The target is the ribonuclease VapC from Thermococcus, or possibly one domain of it. Its site is a mostly helical surface where hydrophobic side chains are bordered by charged ones, chiefly acidic.

Target sequence: MVIDSNIWVEVLSGNSDVIELLDRVSEDFTLCITPTIYSEVSFVILGHYFTSKTGKKGVYALKKELKKNPELYEIVEKFDELLYELSEAGLLEFLGENEEVIRRSRKLRREYRLLPNDAMILAVCDVYGISKIVTLDDDFLRTHLEVLR

Starting design, a 93-residue minibinder: DDDDDDDEDAVEEIEELKAEVEKSAKKFKRGRRGGLSDRDVERVFRELLRKLFLLMLEYVLNGSDDIFQAALDLFRLVRDVLREFRRDDDDDD

In silico complex, binder last:
């Protein structure tokens, strides 16, 4: 089953209700992550950490700080290492995005009225035969995926 | 007071569990399973890996690096025990 970005972010933020949800659903299913989801989560992690260390916000301020303080990337690398350890243990699968996924996402985005990132996630699910998603995004309720909450 | 004690308590709990895993791993290497099937042992250790994953994920941003590192060290130990356990399965049949 695919774990949507908002679930990863809420668990990383210490939301006990979402931690309990992920605990429950991960008993029965292998977790999956896509490049789209990884990119979204890693950006949020970096932004939150940057704001907590500096009190500043915004992409321009973040880019400026990263040029002079690349040690900020260490928080994303901590998340990366966690994902690698899960994958090596057989608890997580990295899924791929290619031309076939992009072609499917075009049709799915119009059919289900999805934003491009959500349509890419849905397209990956279709290509890999994944029927279940864990998400707080109501936009997936109108799709053919089973939404776990 | 509670905030400081919570981190030290969490690290101590993880270290205690690590000692128990090391003890259990030595017993399993000697072929002592205490009446548990290979499937039961594997299930217990996989469940421990899953719980440690959730703990590490929770503490990526908002926790002590000590808690995250202690959890990661234990995660690697359990994974290695499971990997070694599965490798020996073919020889014991």
């Amino acid at each position: 089953m695919v774990i949507d970005s908002n679930i990863w972010v809420e668990v990383l933020s210490g939301n006990s209700d979402v931690i309990e949800l992920l605990d429950r659903v991960s008993e029965d299913f292998t977790l999956c992550i896509t490049p789209t989801i990884y990119s979204e989560v890693s950006f949020v992690i970096l932004g939150h950490y940057f704001t907590s260390k500096t009190g500043k916000k915004g992409v321009y301020a973040l880019k400026k700080e990263l040029k002079k303080n690349p040690e900020l990337y260490e928080i994303v690398e901590k998340f990366d290492e966690l994902l690698y350890e899960l994958s090596e243990a057989g608890l997580l699968e990295f899924l791929g995005e290619n031309e076939e996924v992009i072609r499917r996402s075009r049709k799915l985005r119009r059919e289900y009225r999805l934003l491009p990132n959500d349509a890419m996630i849905l397209a990956v699910c279709d290509v890999y035969g994944i029927s279940k998603i864990v998400t707080l995004d109501d936009d997936f309720l109108r799709t053919h995926l089973e939404v776990l909450r | 007071d509670d905030d400081d004690d919570d981190d030290e308590d969490a690290v101590e709990e993880i270290e205690e569990l690590k000692a128990e895993v090391e003890k259990s791993a030595k017993k399993f290497k000697r072929g002592r399973r205490g009446g548990l099937s290979d499937r039961d042992v594997e299930r217990v250790f996989r469940e421990l890996l899953r719980k440690l994953f959730l703990l590490m994920l929770e503490y990526v941003l908002n926790g002590s690096d000590d808690i995250f590192q202690a959890a990661l060290d234990l995660f690697r130990l359990v994974r290695d025990v499971l990997r070694e356990f599965r490798r020996d399965d073919d020889d014991d049949d």

All structures and binding effects here are computed, not measured. The binder meets the target through its second and third helices. Each mutant edits the current lead, initially the starting design, and is compared with it.

Q: Would the F53→I + E58→F + F75→R mutant be predicted to bind less well than the current lead?

A: Yes, far less well, and it is dropped. In the lead, binder F53 rests on target W8, L22, L31 and L86, E58 on target I19, and F75 on target E85, L86, A89 and L91. The mutant cannot be placed reliably, but losing both aromatic rings may leave these largely hydrophobic surfaces poorly covered.

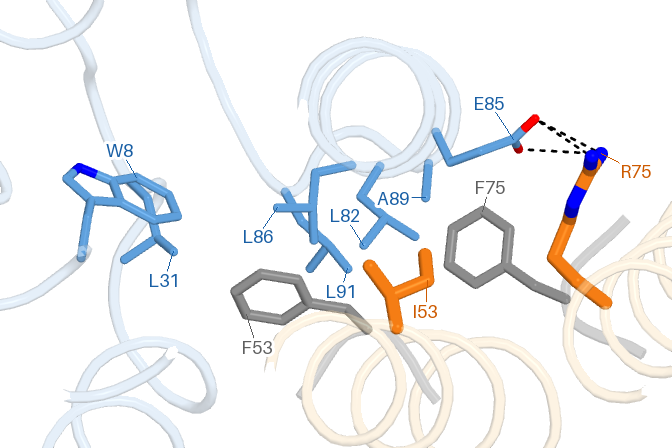
F53→I and F75→R, old side chains gray and new ones orange, with target residues including W8, L31, L86 and L91 in blue. Only one of the repeated predictions is pictured each time, with dashes for its possible hydrogen bonds; a bond that most other predictions lack is treated as absent in the text.

Q: Is predicted binding stronger or weaker with F68→T + F75→K?

A: Much weaker, so the lead stays. Binder F68 normally lies against target K78. No dependable complex emerges, though a charged lysine seems ill suited to the leucines that binder F75 covers.

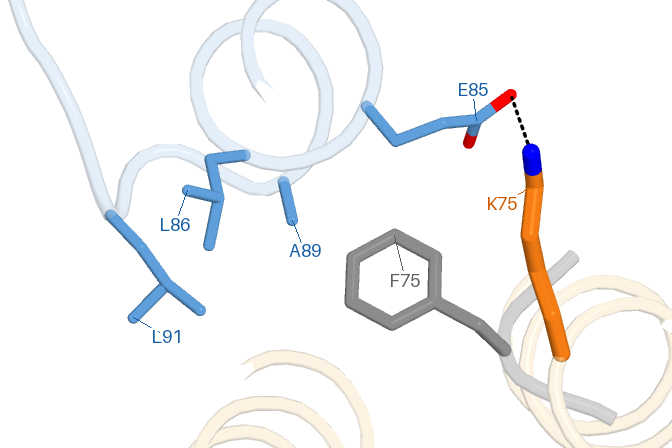
F75→K with target E85, L86, A89 and L91.

Q: True or false: L49→F + L61→K + F68→Y is expected to cost binding.

A: True, a great deal, and the mutant is discarded. Binder L49 only grazes target A89 and L91, while L61 sits against target L12 and I75. A charge there could be costly, but the mutant's placement is too uncertain to separate the edits.

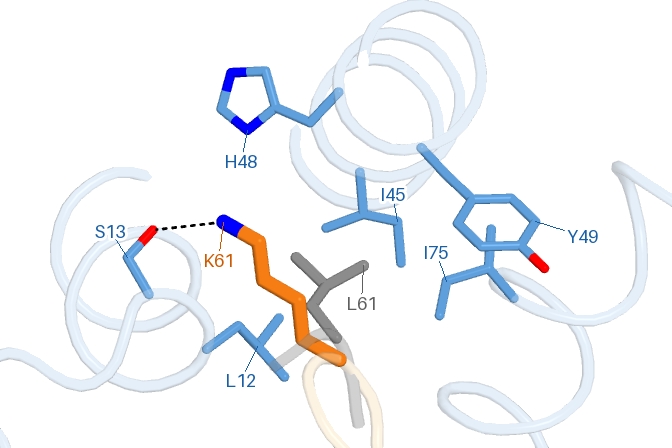
L61→K with target L12, I45 and I75.

Q: Does F68→D + R76→Y make the modelled association less stable?

A: Yes, far less stable, and the lead stands. The edits remove the binder ring beside target K78 and the arginine that forms salt bridges with target E81 and E85. The new contacts are unclear, but a less positive third helix probably suits this acidic edge badly.

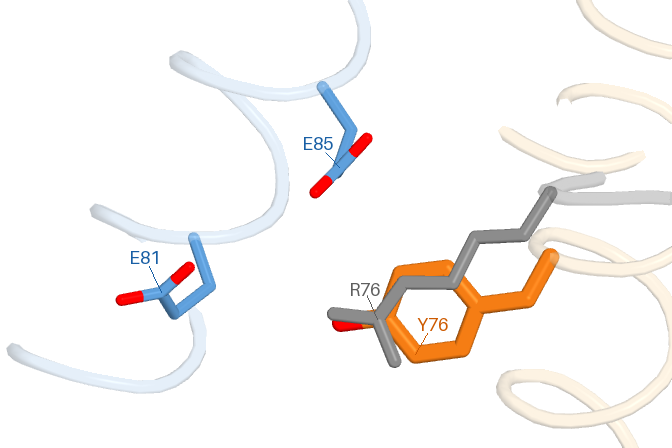
R76→Y with target E81 and E85.

Q: How does E12→Q + E16→S + R46→Y change predicted affinity?

A: It probably leaves it unchanged, and the edits are not kept. Binder positions 12 and 16, in the first helix, make no lasting target contact before or after. Binder R46 brushes target A89, G90 and L91, and the tyrosine settles against L91 without evident benefit.

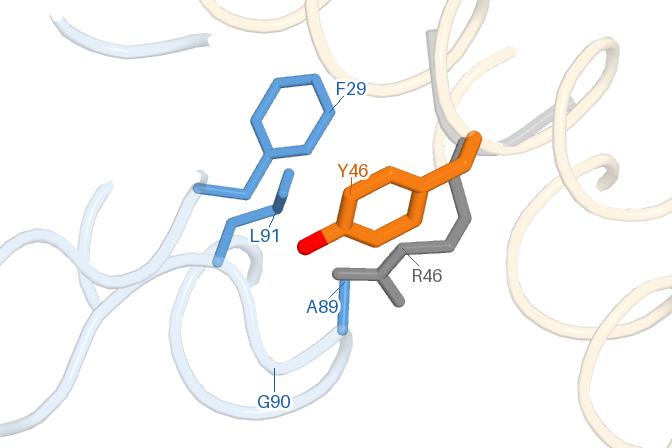
R46→Y with target A89, G90 and L91.

Q: Does L57→F + N62→S loosen the binder's computed hold?

A: Yes, so the lead remains. The phenylalanine keeps binder L57's contacts with target W8, V11, L12, F79 and L82 and adds L86, while binder L61 reaches target I45. However, binder F53 leaves target L22, and the serine loses N62's hydrogen bond to the backbone of target L12. Either crowding or the missing bond could be responsible.

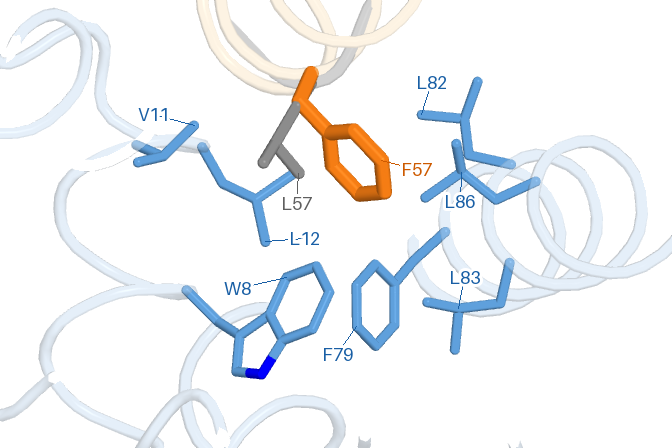
L57→F with target W8, V11, L12, F79, L82 and L86.

Q: Would the K51→E + F53→L + N62→Q mutant be expected to bind less well than the current lead?

A: Yes, far less well, and it is set aside without a reliable bound structure. Binder K51 forms a salt bridge with target D23, which glutamate would likely repel. The accompanying edits may also disturb binder F53's packing and N62's hydrogen bond.

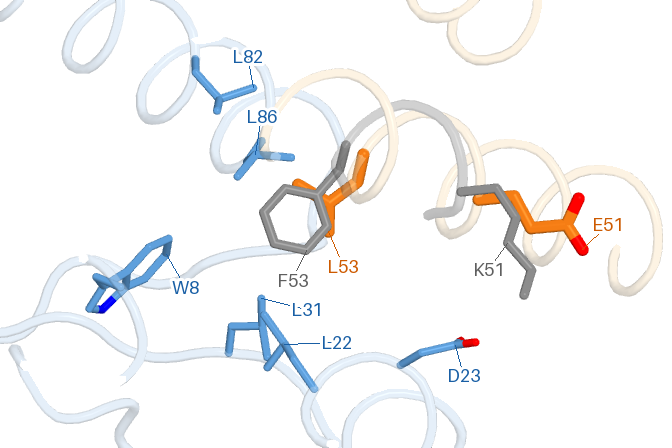
F53→L and K51→E with target W8, L22, D23 and L86.

Q: Stronger or weaker: what is the prediction for binding with L54→S + L57→T?

A: Much weaker, and neither edit is kept. Binder L54 covers target L22 and D23, and L57 fills the patch around target W8 and F79. The mutant finds no convincing position, plausibly because small polar side chains leave this hydrophobic center unfilled.

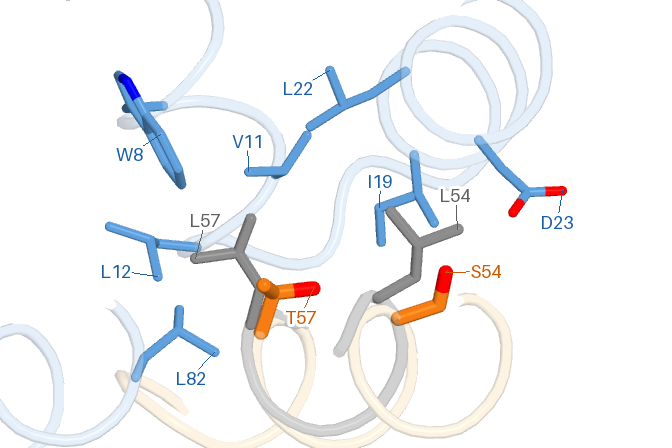
L57→T and L54→S with target W8, L12, L22 and D23.

Q: True or false: L72→M + R79→K is predicted to cost binding.

A: False; it gains binding and becomes the current lead. Binder M72 lies against target E85, as the leucine did. Binder K79 keeps the arginine's salt bridges to target E85 and E88 and its packing on E88 and A89. These unchanged contacts do not explain the gain.

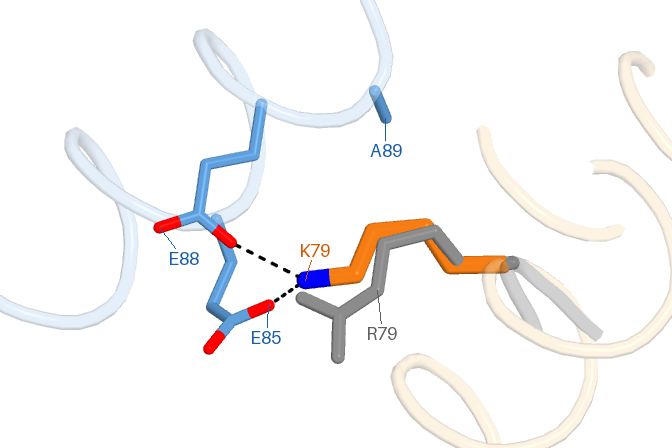
R79→K with target E85, E88 and A89.

Q: Does L54→R + F68→L + K79→R destabilize the computed association?

A: Yes, severely, so the lead holds. No trustworthy complex is obtained. Arginine at binder position 79 already paired with target E85 and E88 in the starting design, so suspicion falls more on the charge placed beside target L22 or the ring removed from target K78.

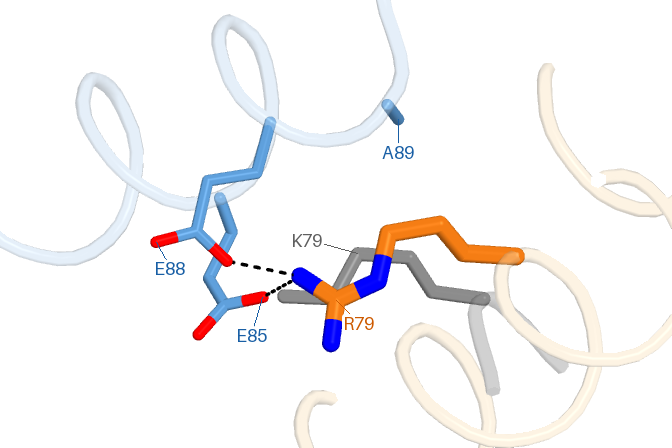
K79→R with target E85, E88 and A89.

Q: How does L54→T + R76→E change expected affinity?

A: It probably lowers it sharply, and the mutant is rejected. Binder T54 loses target L22 and only skims I19 and D23. Binder E76 trades the salt bridges to target E81 and E85 for a like charge near E85, which is presumably repulsive. Hydrogen bonds from binder R50 to target S26 and from binder V60's backbone to target K78 also disappear.

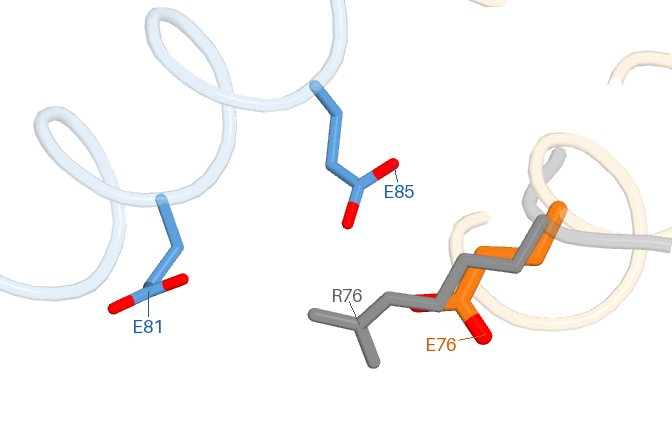
R76→E with target E81 and E85.

Q: Does F53→M + M56→I + V60→I reduce the binder's modelled grip?

A: No, the grip becomes firmer, making this the current lead. Binder M53 keeps target L31 and L86 but gives up W8 and L22, and I56 stays on target L82. Binder V60 touched target L12 and hydrogen-bonded to K78 through its backbone; I60 lacks that bond but packs against target L12, I75, K78 and F79. Binder R46 also gains target L91, and L61 gains target L12. Fuller packing at position 60 may help, though no edit is tested alone.

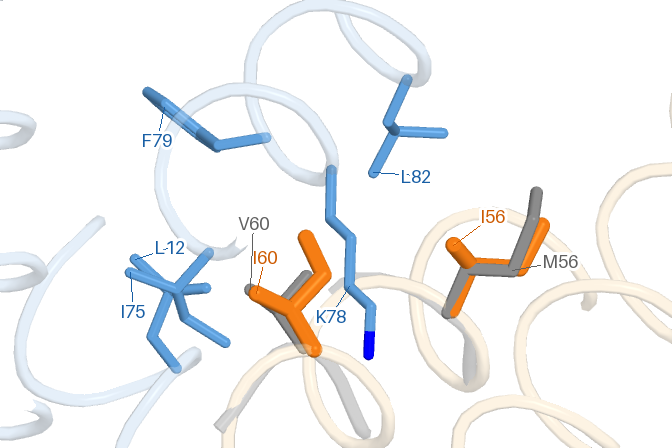
V60→I and M56→I with target L12, I75, K78, F79 and L82.

Q: Would the D2→R + I60→Y mutant be predicted to bind less well than the current lead?

A: Yes, less well, and it goes no further. Binder position 2, in a loop, has no stable target contact either way. Binder Y60 keeps the isoleucine's partners, adds target I45 and hydrogen-bonds to the backbone of target I75 and F79. Yet binder R46 loses target L91, L57 loses target F79, and N62 loses its hydrogen bond, suggesting that the bulky ring displaces other contacts.

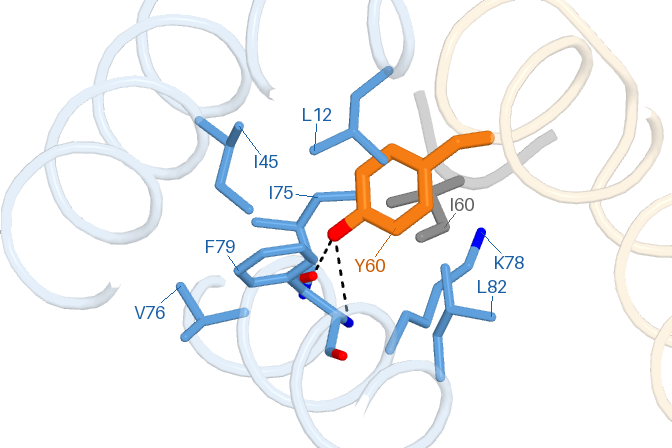
I60→Y with target L12, I45, I75, K78 and F79.

Q: Is computed binding stronger or weaker with E47→L + F75→Y?

A: Weaker, so the lead is unchanged. Binder L47 removes a like charge near target E27 but makes no lasting contact. Binder Y75 hydrogen-bonds to the backbone of target E85 while losing A89 and L91, perhaps because its hydroxyl shifts the ring. Binder R46 also leaves target L91, K79 stops packing on target E88, and R50 loses its bond to target S26.

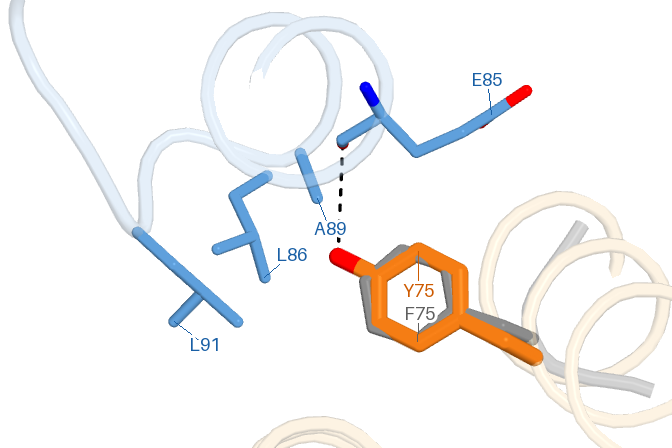
F75→Y with target E85, L86, A89 and L91.

Q: True or false: L49→F + M53→I is expected to cost binding.

A: True, heavily, and the lead is retained. Binder F49 presses on target A89 and L91, which the leucine only grazed, while I53 keeps target L86 but loses L31. Binder R46 leaves target L91, E47 moves from target E27, and R50 loses its bond to target S26. The ring may wedge the helix away, or the branched isoleucine may lack reach.

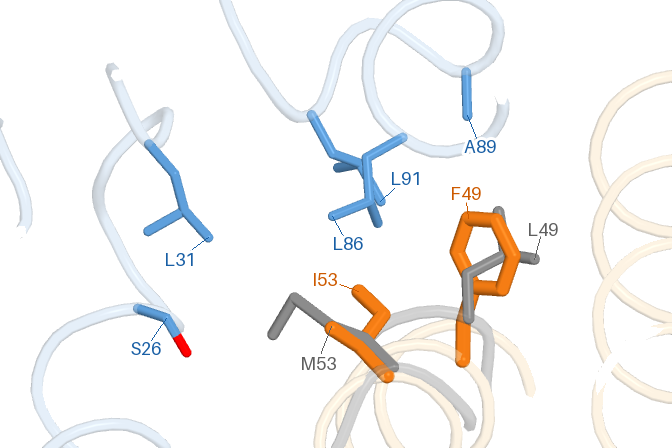
M53→I and L49→F with target L31, L86, A89 and L91.

The best design carries F53→M + M56→I + V60→I + L72→M + R79→K. It is predicted to bind far better than the starting design, with a confidently modelled interface.

Final sequence: DDDDDDDEDAVEEIEELKAEVEKSAKKFKRGRRGGLSDRDVERVFRELLRKLMLLILEYILNGSDDIFQAAMDLFRLVKDVLREFRRDDDDDD

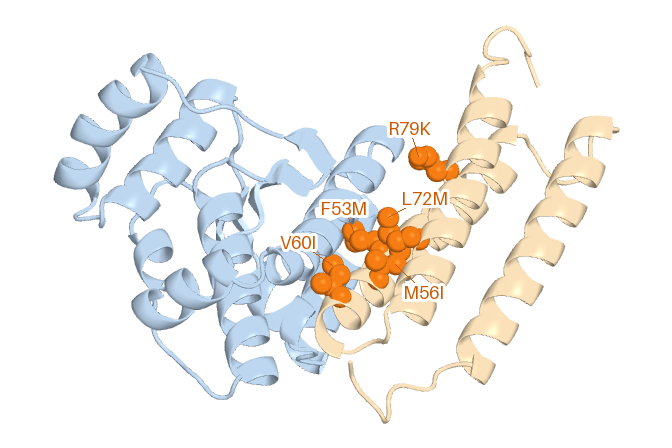
The whole final complex, with the target pale blue, the binder pale orange and side chains that differ from the start as orange spheres.

The predictions favor a hydrophobic center on the binder's second helix: M53 against target L31 and L86, L54 against L22, I56 against L82, L57 against W8 and F79, and I60 and L61 against L12 and I75. On the third helix, they favor F68 beside target K78, M72 along E81, L82 and E85, and F75 over L86, A89 and L91.

Around this center, they favor complementary polar groups. Binder R50 and K51 pair with target D23, R76 with E81 and E85, K79 with E85 and E88, and D65 with K78, while binder N62 hydrogen-bonds to the backbone of target L12.

The predictions discourage charged or small polar side chains in the center, acids facing the target's acids, and larger rings at binder positions 49, 57 and 60, even when those add contacts. Because every mutant combines edits, each single-position preference remains an inference.